# Designing a minibinder for shikimate kinase

The target is shikimate kinase from Pseudomonadota.

Target sequence: MLIYFIGPGGAGKTTTAKILSAQFGFDYYDLDEYFMQREGDIAQYIIQNGYKKYAVRNIQLFMQLQRKYDLNKIMIIVCSSGFMTYPDDTDQDYIKIKDEIENHIFTFLMLPSLVLEKCVQEIVVRQMSRAYLNPVLTKEELKIRQRFKLYSSLRCQVILTNQIPDQVAANVKKILDRLNKG

Starting binder sequence: MARRYSEEELEEILRKNEPKFEELAELHSSGGLSPEEFLELIREVVASISTGLDLTAEDLKAFAALAVRRYII

Every structure and binding effect described here is computed, and none has been measured.

## 1. Ala64Lys

Problem: Ala64, on the binder's third helix, rests against the target's Ile47. What does Ala64Lys do?

Solution: Predicted affinity decreases, so the starting design remains the baseline. The mutant has no reliable pose, but a long, charged side chain probably suits this hydrophobic contact poorly.

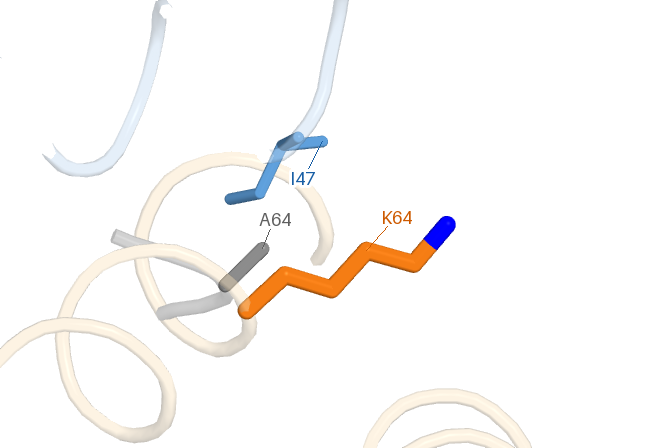
Ala64Lys beside the target's Ile47, with the old side chain gray, the new one orange and target residues blue. Dashes in these pictures mark polar contacts in a single prediction; the discussion ignores those that don't recur across predictions.

## 2. Val68Phe

Problem: Further along that helix, Val68 sits against the target's Ala43, Ile46 and Ile47. How does Val68Phe fare?

Solution: The mutant is predicted to bind far worse and is dropped. It cannot be placed with confidence. Both residues are hydrophobic, so the ring's bulk is the likely trouble.

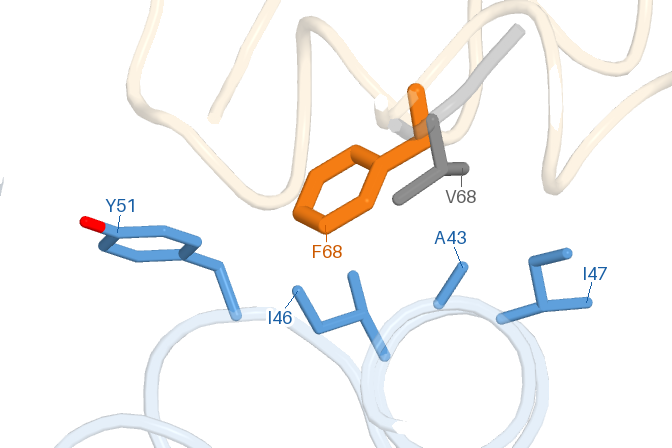
Val68Phe laid onto the baseline pose, with the target's Ala43, Ile46, Ile47 and Tyr51.

## 3. Arg69Leu

Problem: The binder's Arg69 forms a salt bridge with the target's Asp41 and touches its Ala43. What follows from Arg69Leu?

Solution: This is a poorer predicted binder, and arginine stays. No dependable pose emerges, though leucine's inability to pair with Asp41 may contribute.

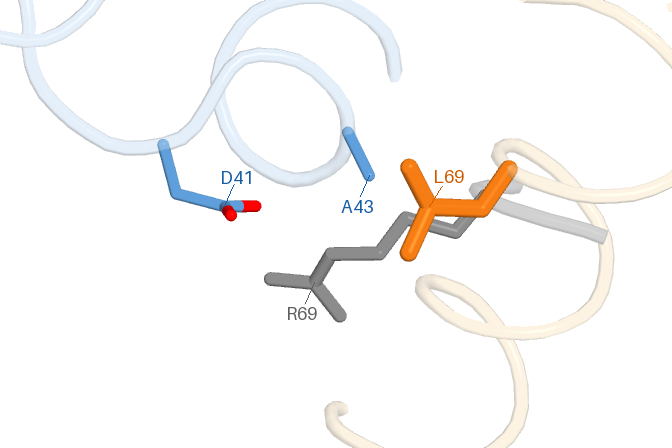
Arg69Leu with the target's Asp41 and Ala43.

## 4. Arg70Ser

Problem: Arg70, also on helix 3, lies against the target's Val136 and Lys139, close to the lysine's positive charge. What is the effect of Arg70Ser?

Solution: Predicted affinity increases, and the mutant becomes the baseline. Serine loses Val136 but still touches Lys139, which the binder's Leu14 now reaches too. Removing the repulsion between like charges probably helps.

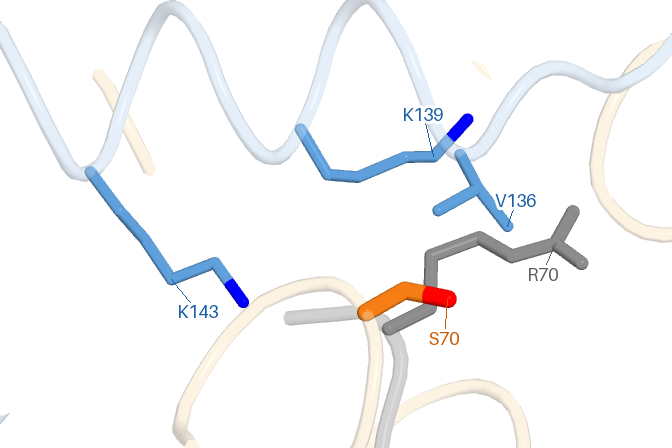
Arg70Ser with the target's Val136, Lys139 and Lys143.

## 5. Arg69Met

Problem: In this baseline, Arg69 pairs with the target's Asp41, and its backbone hydrogen-bonds to the target's Lys143. Can Arg69Met fill the same role?

Solution: The swap is predicted to destabilize the complex and is not kept. The backbone bond survives, but the salt bridge goes. As with leucine, a nonpolar side chain seems a poor substitute for arginine's charged, hydrogen-bonding tip.

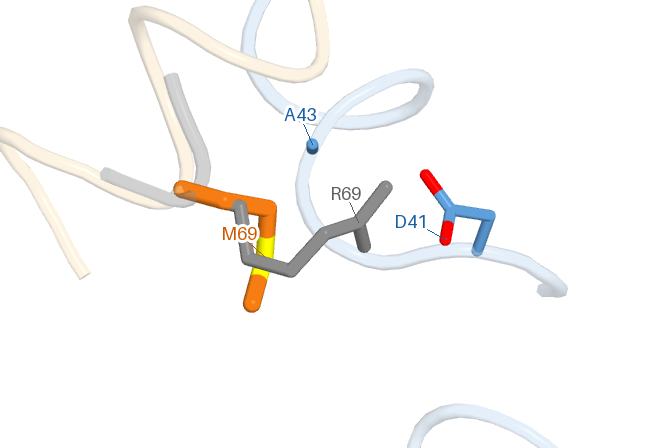
Arg69Met with the target's Asp41 and Ala43.

## 6. Glu18Ser

Problem: On the binder's first helix, Glu18 hydrogen-bonds to the target's Thr138 and forms a salt bridge with its Lys139. What happens with Glu18Ser?

Solution: Predicted affinity decreases sharply, so glutamate stays. The mutant's placement is uncertain, but serine plausibly lacks both the reach and the charge to hold this target loop.

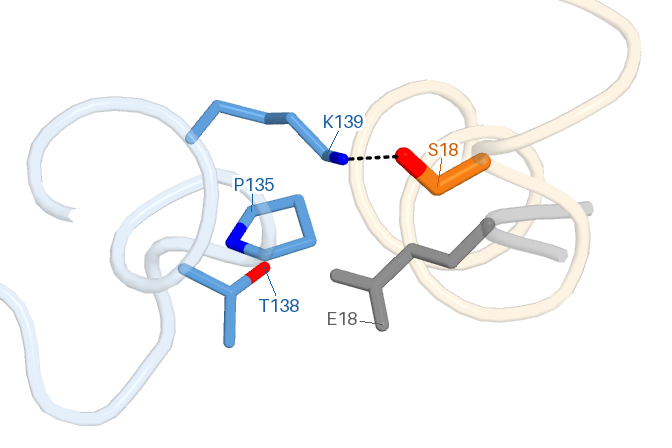
Glu18Ser with the target's Pro135, Thr138 and Lys139.

## 7. Arg15Thr

Problem: Arg15, a turn earlier on helix 1, only grazes the target's Leu133. Does Arg15Thr matter?

Solution: The mutant is predicted to bind worse and is set aside. Threonine brushes the target's Pro135 instead, and such faint contacts do not explain the result.

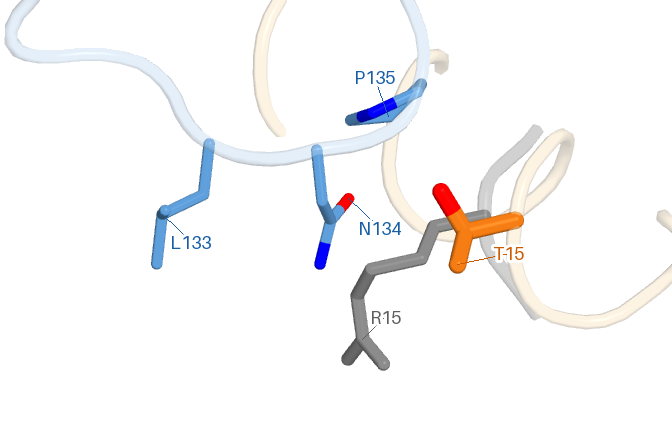
Arg15Thr with the target's Leu133, Asn134 and Pro135.

## 8. Tyr71Asp

Problem: Near the end of helix 3, Tyr71 leans on the target's Lys139 and Leu142. How does Tyr71Asp compare?

Solution: It is a poorer predicted binder, and tyrosine stays. The binder adopts a different pose, with aspartate just skimming the target's Arg126. The ring's broad surface apparently offers more here than a negative charge.

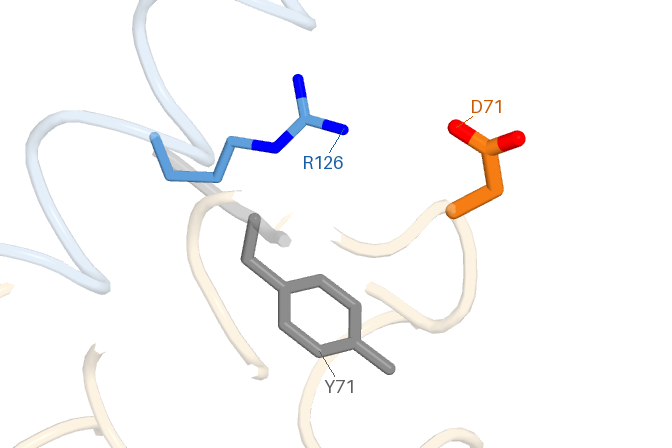
Tyr71Asp near the target's Arg126, with the old binder laid onto the new pose.

## 9. Glu36Asp

Problem: Glu36, on the binder's second helix, hydrogen-bonds to the backbone of the target's Tyr51 and Lys52 and touches Tyr51. What does the shorter acid of Glu36Asp do?

Solution: The swap is predicted to stabilize the complex and joins the baseline. Aspartate makes the same contacts, so the cause is unclear. A less flexible side chain may pay less to hold those bonds.

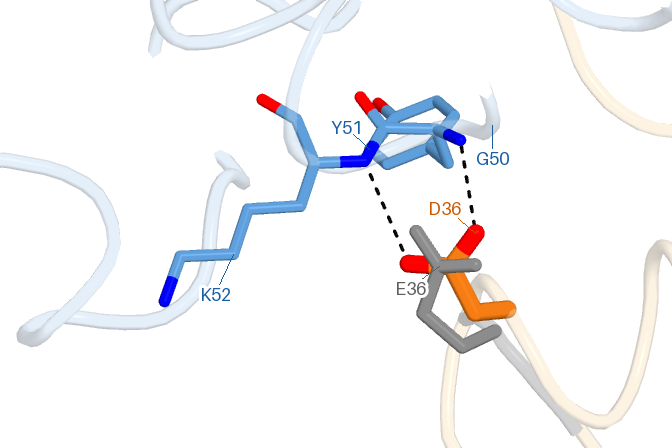
Glu36Asp with the target's Gly50, Tyr51 and Lys52.

## 10. Asp36Glu/Arg43Leu/Arg69Leu/Ile73Gln

Problem: The binder's Asp36 holds the target's backbone at Tyr51 and Lys52, and its Arg43 bonds to the backbone of the target's Ile47. Arg69 bonds through its own backbone to the target's Lys143. The binder's terminal Ile73 nestles against the target's Ile42, Ala43 and Ile46, with a backbone bond to Ser81. What comes of Asp36Glu/Arg43Leu/Arg69Leu/Ile73Gln?

Solution: The mutant is predicted to bind much worse and is discarded. It has no trustworthy pose, and no single swap can be blamed. Glu36 and Leu69 have each compared unfavorably before, and glutamine may suit the hydrophobic patch less well than isoleucine.

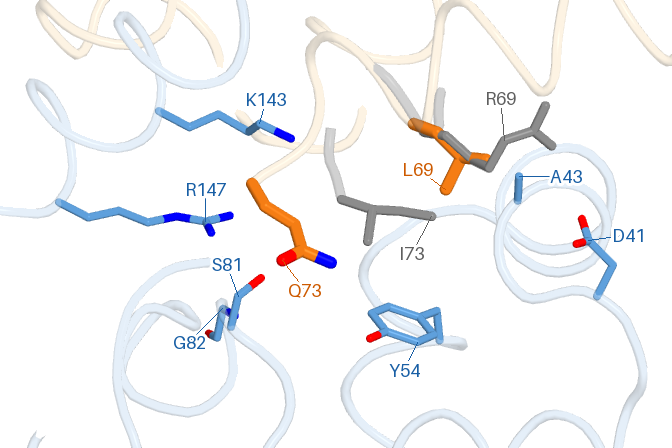
Ile73Gln and Arg69Leu laid onto the baseline pose, with target residues including Asp41, Ala43, Ser81 and Lys143.

## 11. Arg43Leu

Problem: Arg43, on the binder's helix 2, hydrogen-bonds to the backbone of the target's Ile47. What does Arg43Leu do alone?

Solution: This is a better predicted binder and the new baseline. Leucine packs against Ile47, while the binder's Glu11 loses touch with the target's Pro135. Covering a hydrophobic residue seems worth more than the hydrogen bond, so this swap alone is unlikely to explain the previous mutant's decline.

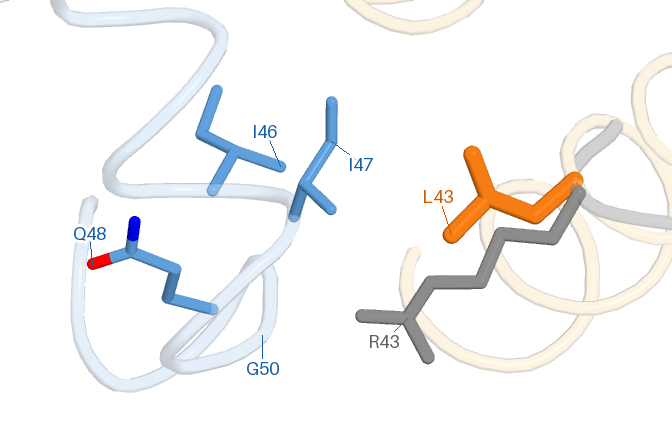
Arg43Leu with the target's Ile46, Ile47, Gln48 and Gly50.

## 12. Thr56Asn

Problem: Thr56 lies in a binder loop and makes no lasting contact with the target. What about Thr56Asn?

Solution: Predicted affinity is about the same, and the baseline stands. The binder's Glu11 regains the target's Pro135, but asparagine itself stays clear of the interface, which probably explains the indifference.

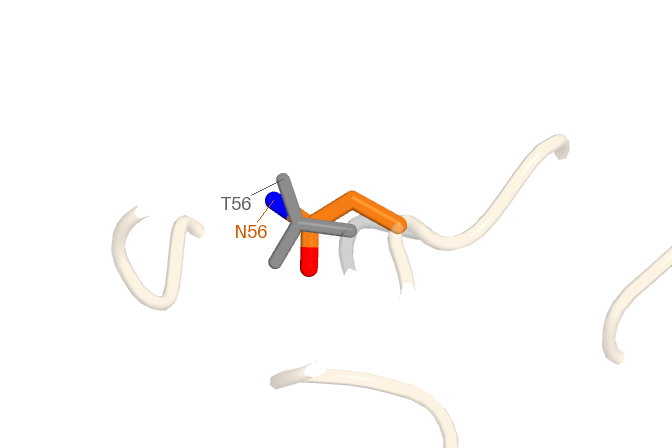
Thr56Asn, with no target residue close enough to draw.

## 13. Pro35Ile/Leu43Gly/Ser70Gly/Ile72Arg

Problem: The binder's Pro35 touches the target's Tyr51 and Pro87. Its Leu43, Ser70 and Ile72 meet the target's Ile47, Lys139 and Tyr51, respectively. How does Pro35Ile/Leu43Gly/Ser70Gly/Ile72Arg fare?

Solution: Predicted affinity decreases greatly, and none of the swaps is kept. No convincing pose is found, and their effects cannot be separated. Glycines remove packing and can loosen helices, while arginine brings charge to a hydrophobic contact.

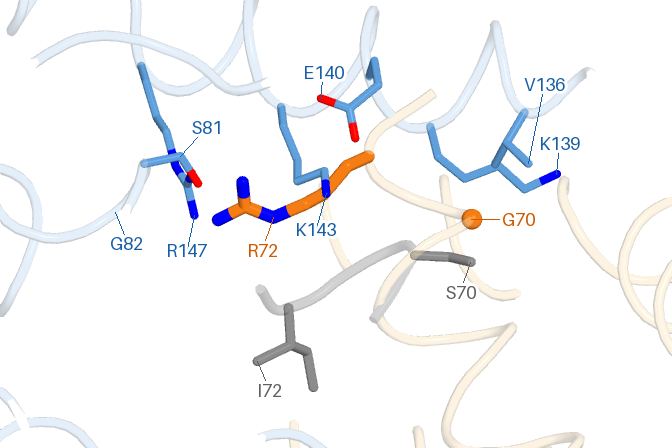
Ile72Arg and Ser70Gly laid onto the baseline pose, with target residues including Val136, Lys139, Lys143 and Arg147.

## 14. Leu39Glu

Problem: Leu39, on helix 2, fits against the target's Ile46 and Gly50. What results from Leu39Glu?

Solution: The swap is predicted to destabilize the complex severely, so leucine stays. Glutamate keeps Ile46 but loses Gly50. The binder's Asp36 stops packing on the target's Tyr51, although its Glu11 picks up Pro135. Pressing a charge against nonpolar surface is the likely cost.

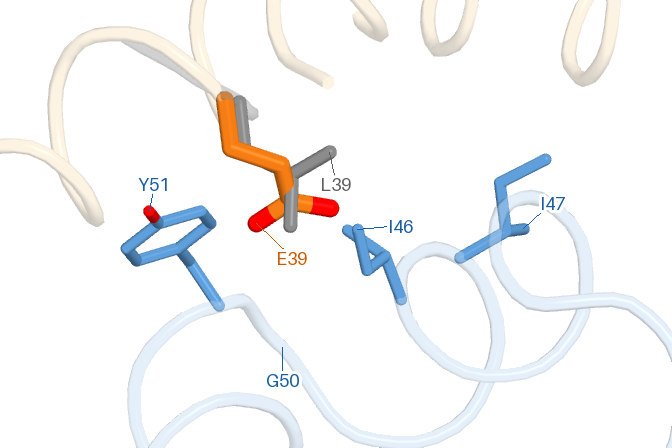
Leu39Glu with the target's Ile46, Ile47, Gly50 and Tyr51.

## 15. Glu44Lys

Problem: The binder's Glu44, on helix 2, has no persistent partner on the target. Does the charge reversal Glu44Lys register?

Solution: The mutant is predicted to bind about as well, and the baseline is retained. Lysine finds no partner either, so the charge is probably too remote to matter.

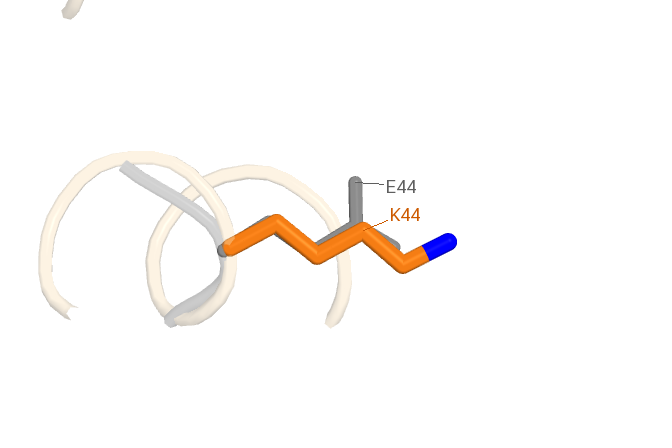
Glu44Lys, with no target residue near enough to show.

## 16. Glu8Ala/Glu11Leu/Arg15Asp/Ile72Leu

Problem: Glu8, Glu11 and Arg15, on helix 1, have no stable target contacts in this baseline. Ile72, on helix 3, rests on the target's Tyr51. What does Glu8Ala/Glu11Leu/Arg15Asp/Ile72Leu do?

Solution: Predicted affinity increases, and all four swaps enter the baseline. Ala8 grazes the target's Leu137. Leu11 and Asp15 both pack against the target's Lys139, and Asp15 forms a salt bridge with it. Leu72 keeps Tyr51 and adds a bond from its own backbone to the target's Arg147.

Elsewhere, the binder's Arg69 reaches the target's Val136, and Ser70 hydrogen-bonds to the backbone of Lys139, while Tyr71 loses that lysine. Surrounding Lys139 with nonpolar and acidic groups plausibly helps, but the credit belongs to the set.

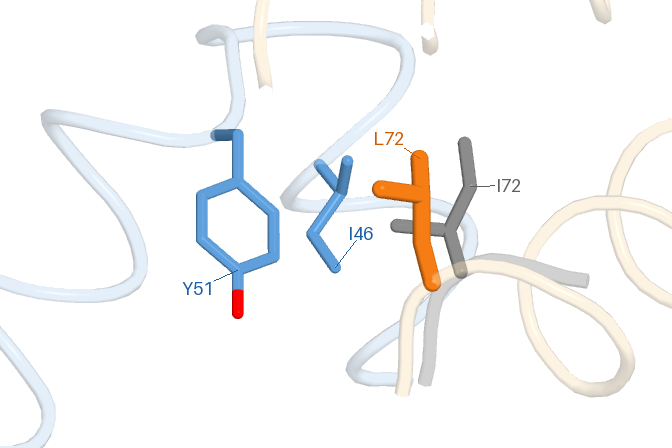
Ile72Leu with the target's Ile46 and Tyr51.

## 17. Leu14Lys

Problem: Leu14, on helix 1, lies against the target's Lys139. What is the effect of Leu14Lys?

Solution: This mutant is a poorer predicted binder and is not adopted. The new lysine has no regular target contact, and the binder's Leu11 and Glu18 also lose Lys139, including Glu18's salt bridge. Like charges probably repel, disturbing the whole cluster.

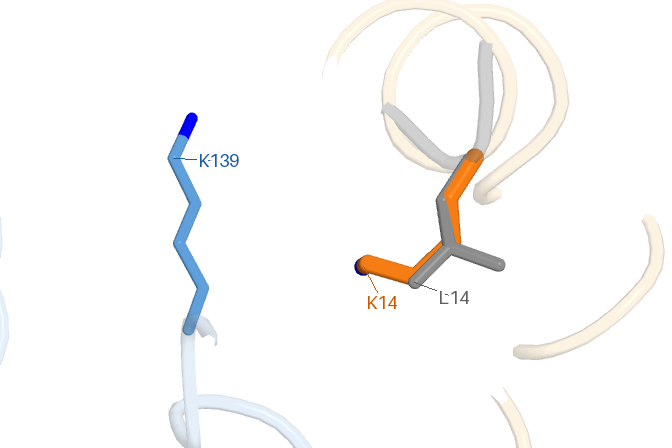
Leu14Lys with the target's Lys139.

## 18. Ala8Leu

Problem: Ala8, early in helix 1, makes only glancing contact with the target's Leu137. What does the larger side chain of Ala8Leu bring?

Solution: Predicted affinity is essentially unchanged, so alanine stays. Leu8 and the binder's Glu7 both pack against Leu137, but Glu18 stops packing on the target's Lys139. The gains and the loss may cancel.

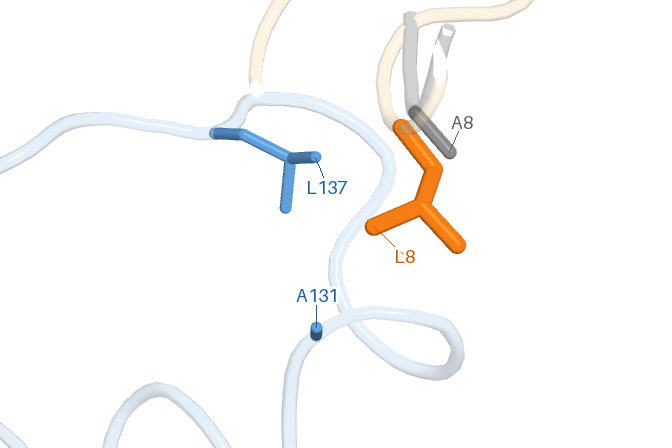
Ala8Leu with the target's Ala131 and Leu137.

## The best design and what the target wants

The best design is mutant 16, which carries Glu8Ala/Glu11Leu/Arg15Asp/Glu36Asp/Arg43Leu/Arg70Ser/Ile72Leu. It is predicted to bind far better than the starting design, and its interface is modelled with confidence.

Final binder sequence: MARRYSEAELLEILDKNEPKFEELAELHSSGGLSPDEFLELILEVVASISTGLDLTAEDLKAFAALAVRSYLI

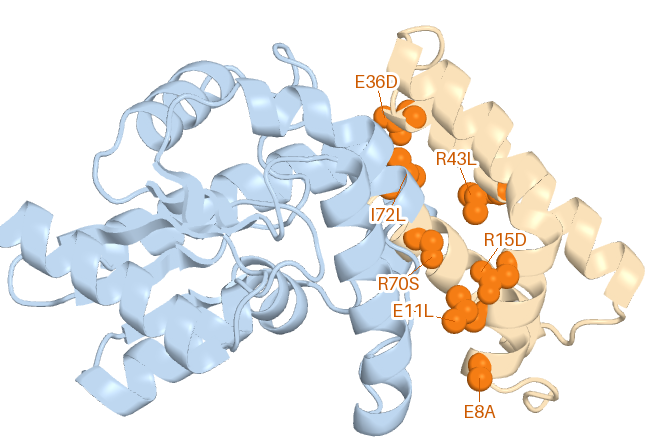
The final complex, with the target pale blue, the binder pale orange and side chains that differ from the start as orange spheres.

The predictions favor aliphatic side chains over the target's Ile42, Ala43, Ile46 and Ile47, supplied by the binder's Leu39, Leu43, Val68 and Ile73. Charge at binder positions 39 and 64, and an aromatic ring at 68, are disfavored. Next to this patch, the binder's Pro35 and Leu72 meet the target's Tyr51, and aspartate is preferred to glutamate at position 36 for bonding to the target's backbone.

Around the target's Lys139, the predictions favor nonpolar packing combined with negative charge: the binder's Leu11, Leu14, Asp15 and Glu18, with a small, neutral Ser70. Leu14, Glu18 and Ser70 are supported by single swaps, whereas Leu11 and Asp15 are tested only in a group. Positive charge at binder positions 14 and 70 is best avoided.

The predictions also favor keeping the binder's Tyr71 against the target's Leu142, and arginine over leucine or methionine at binder position 69, although that arginine's partners shift between designs. The swaps tried at binder positions 44 and 56, and leucine for alanine at 8, make little predicted difference.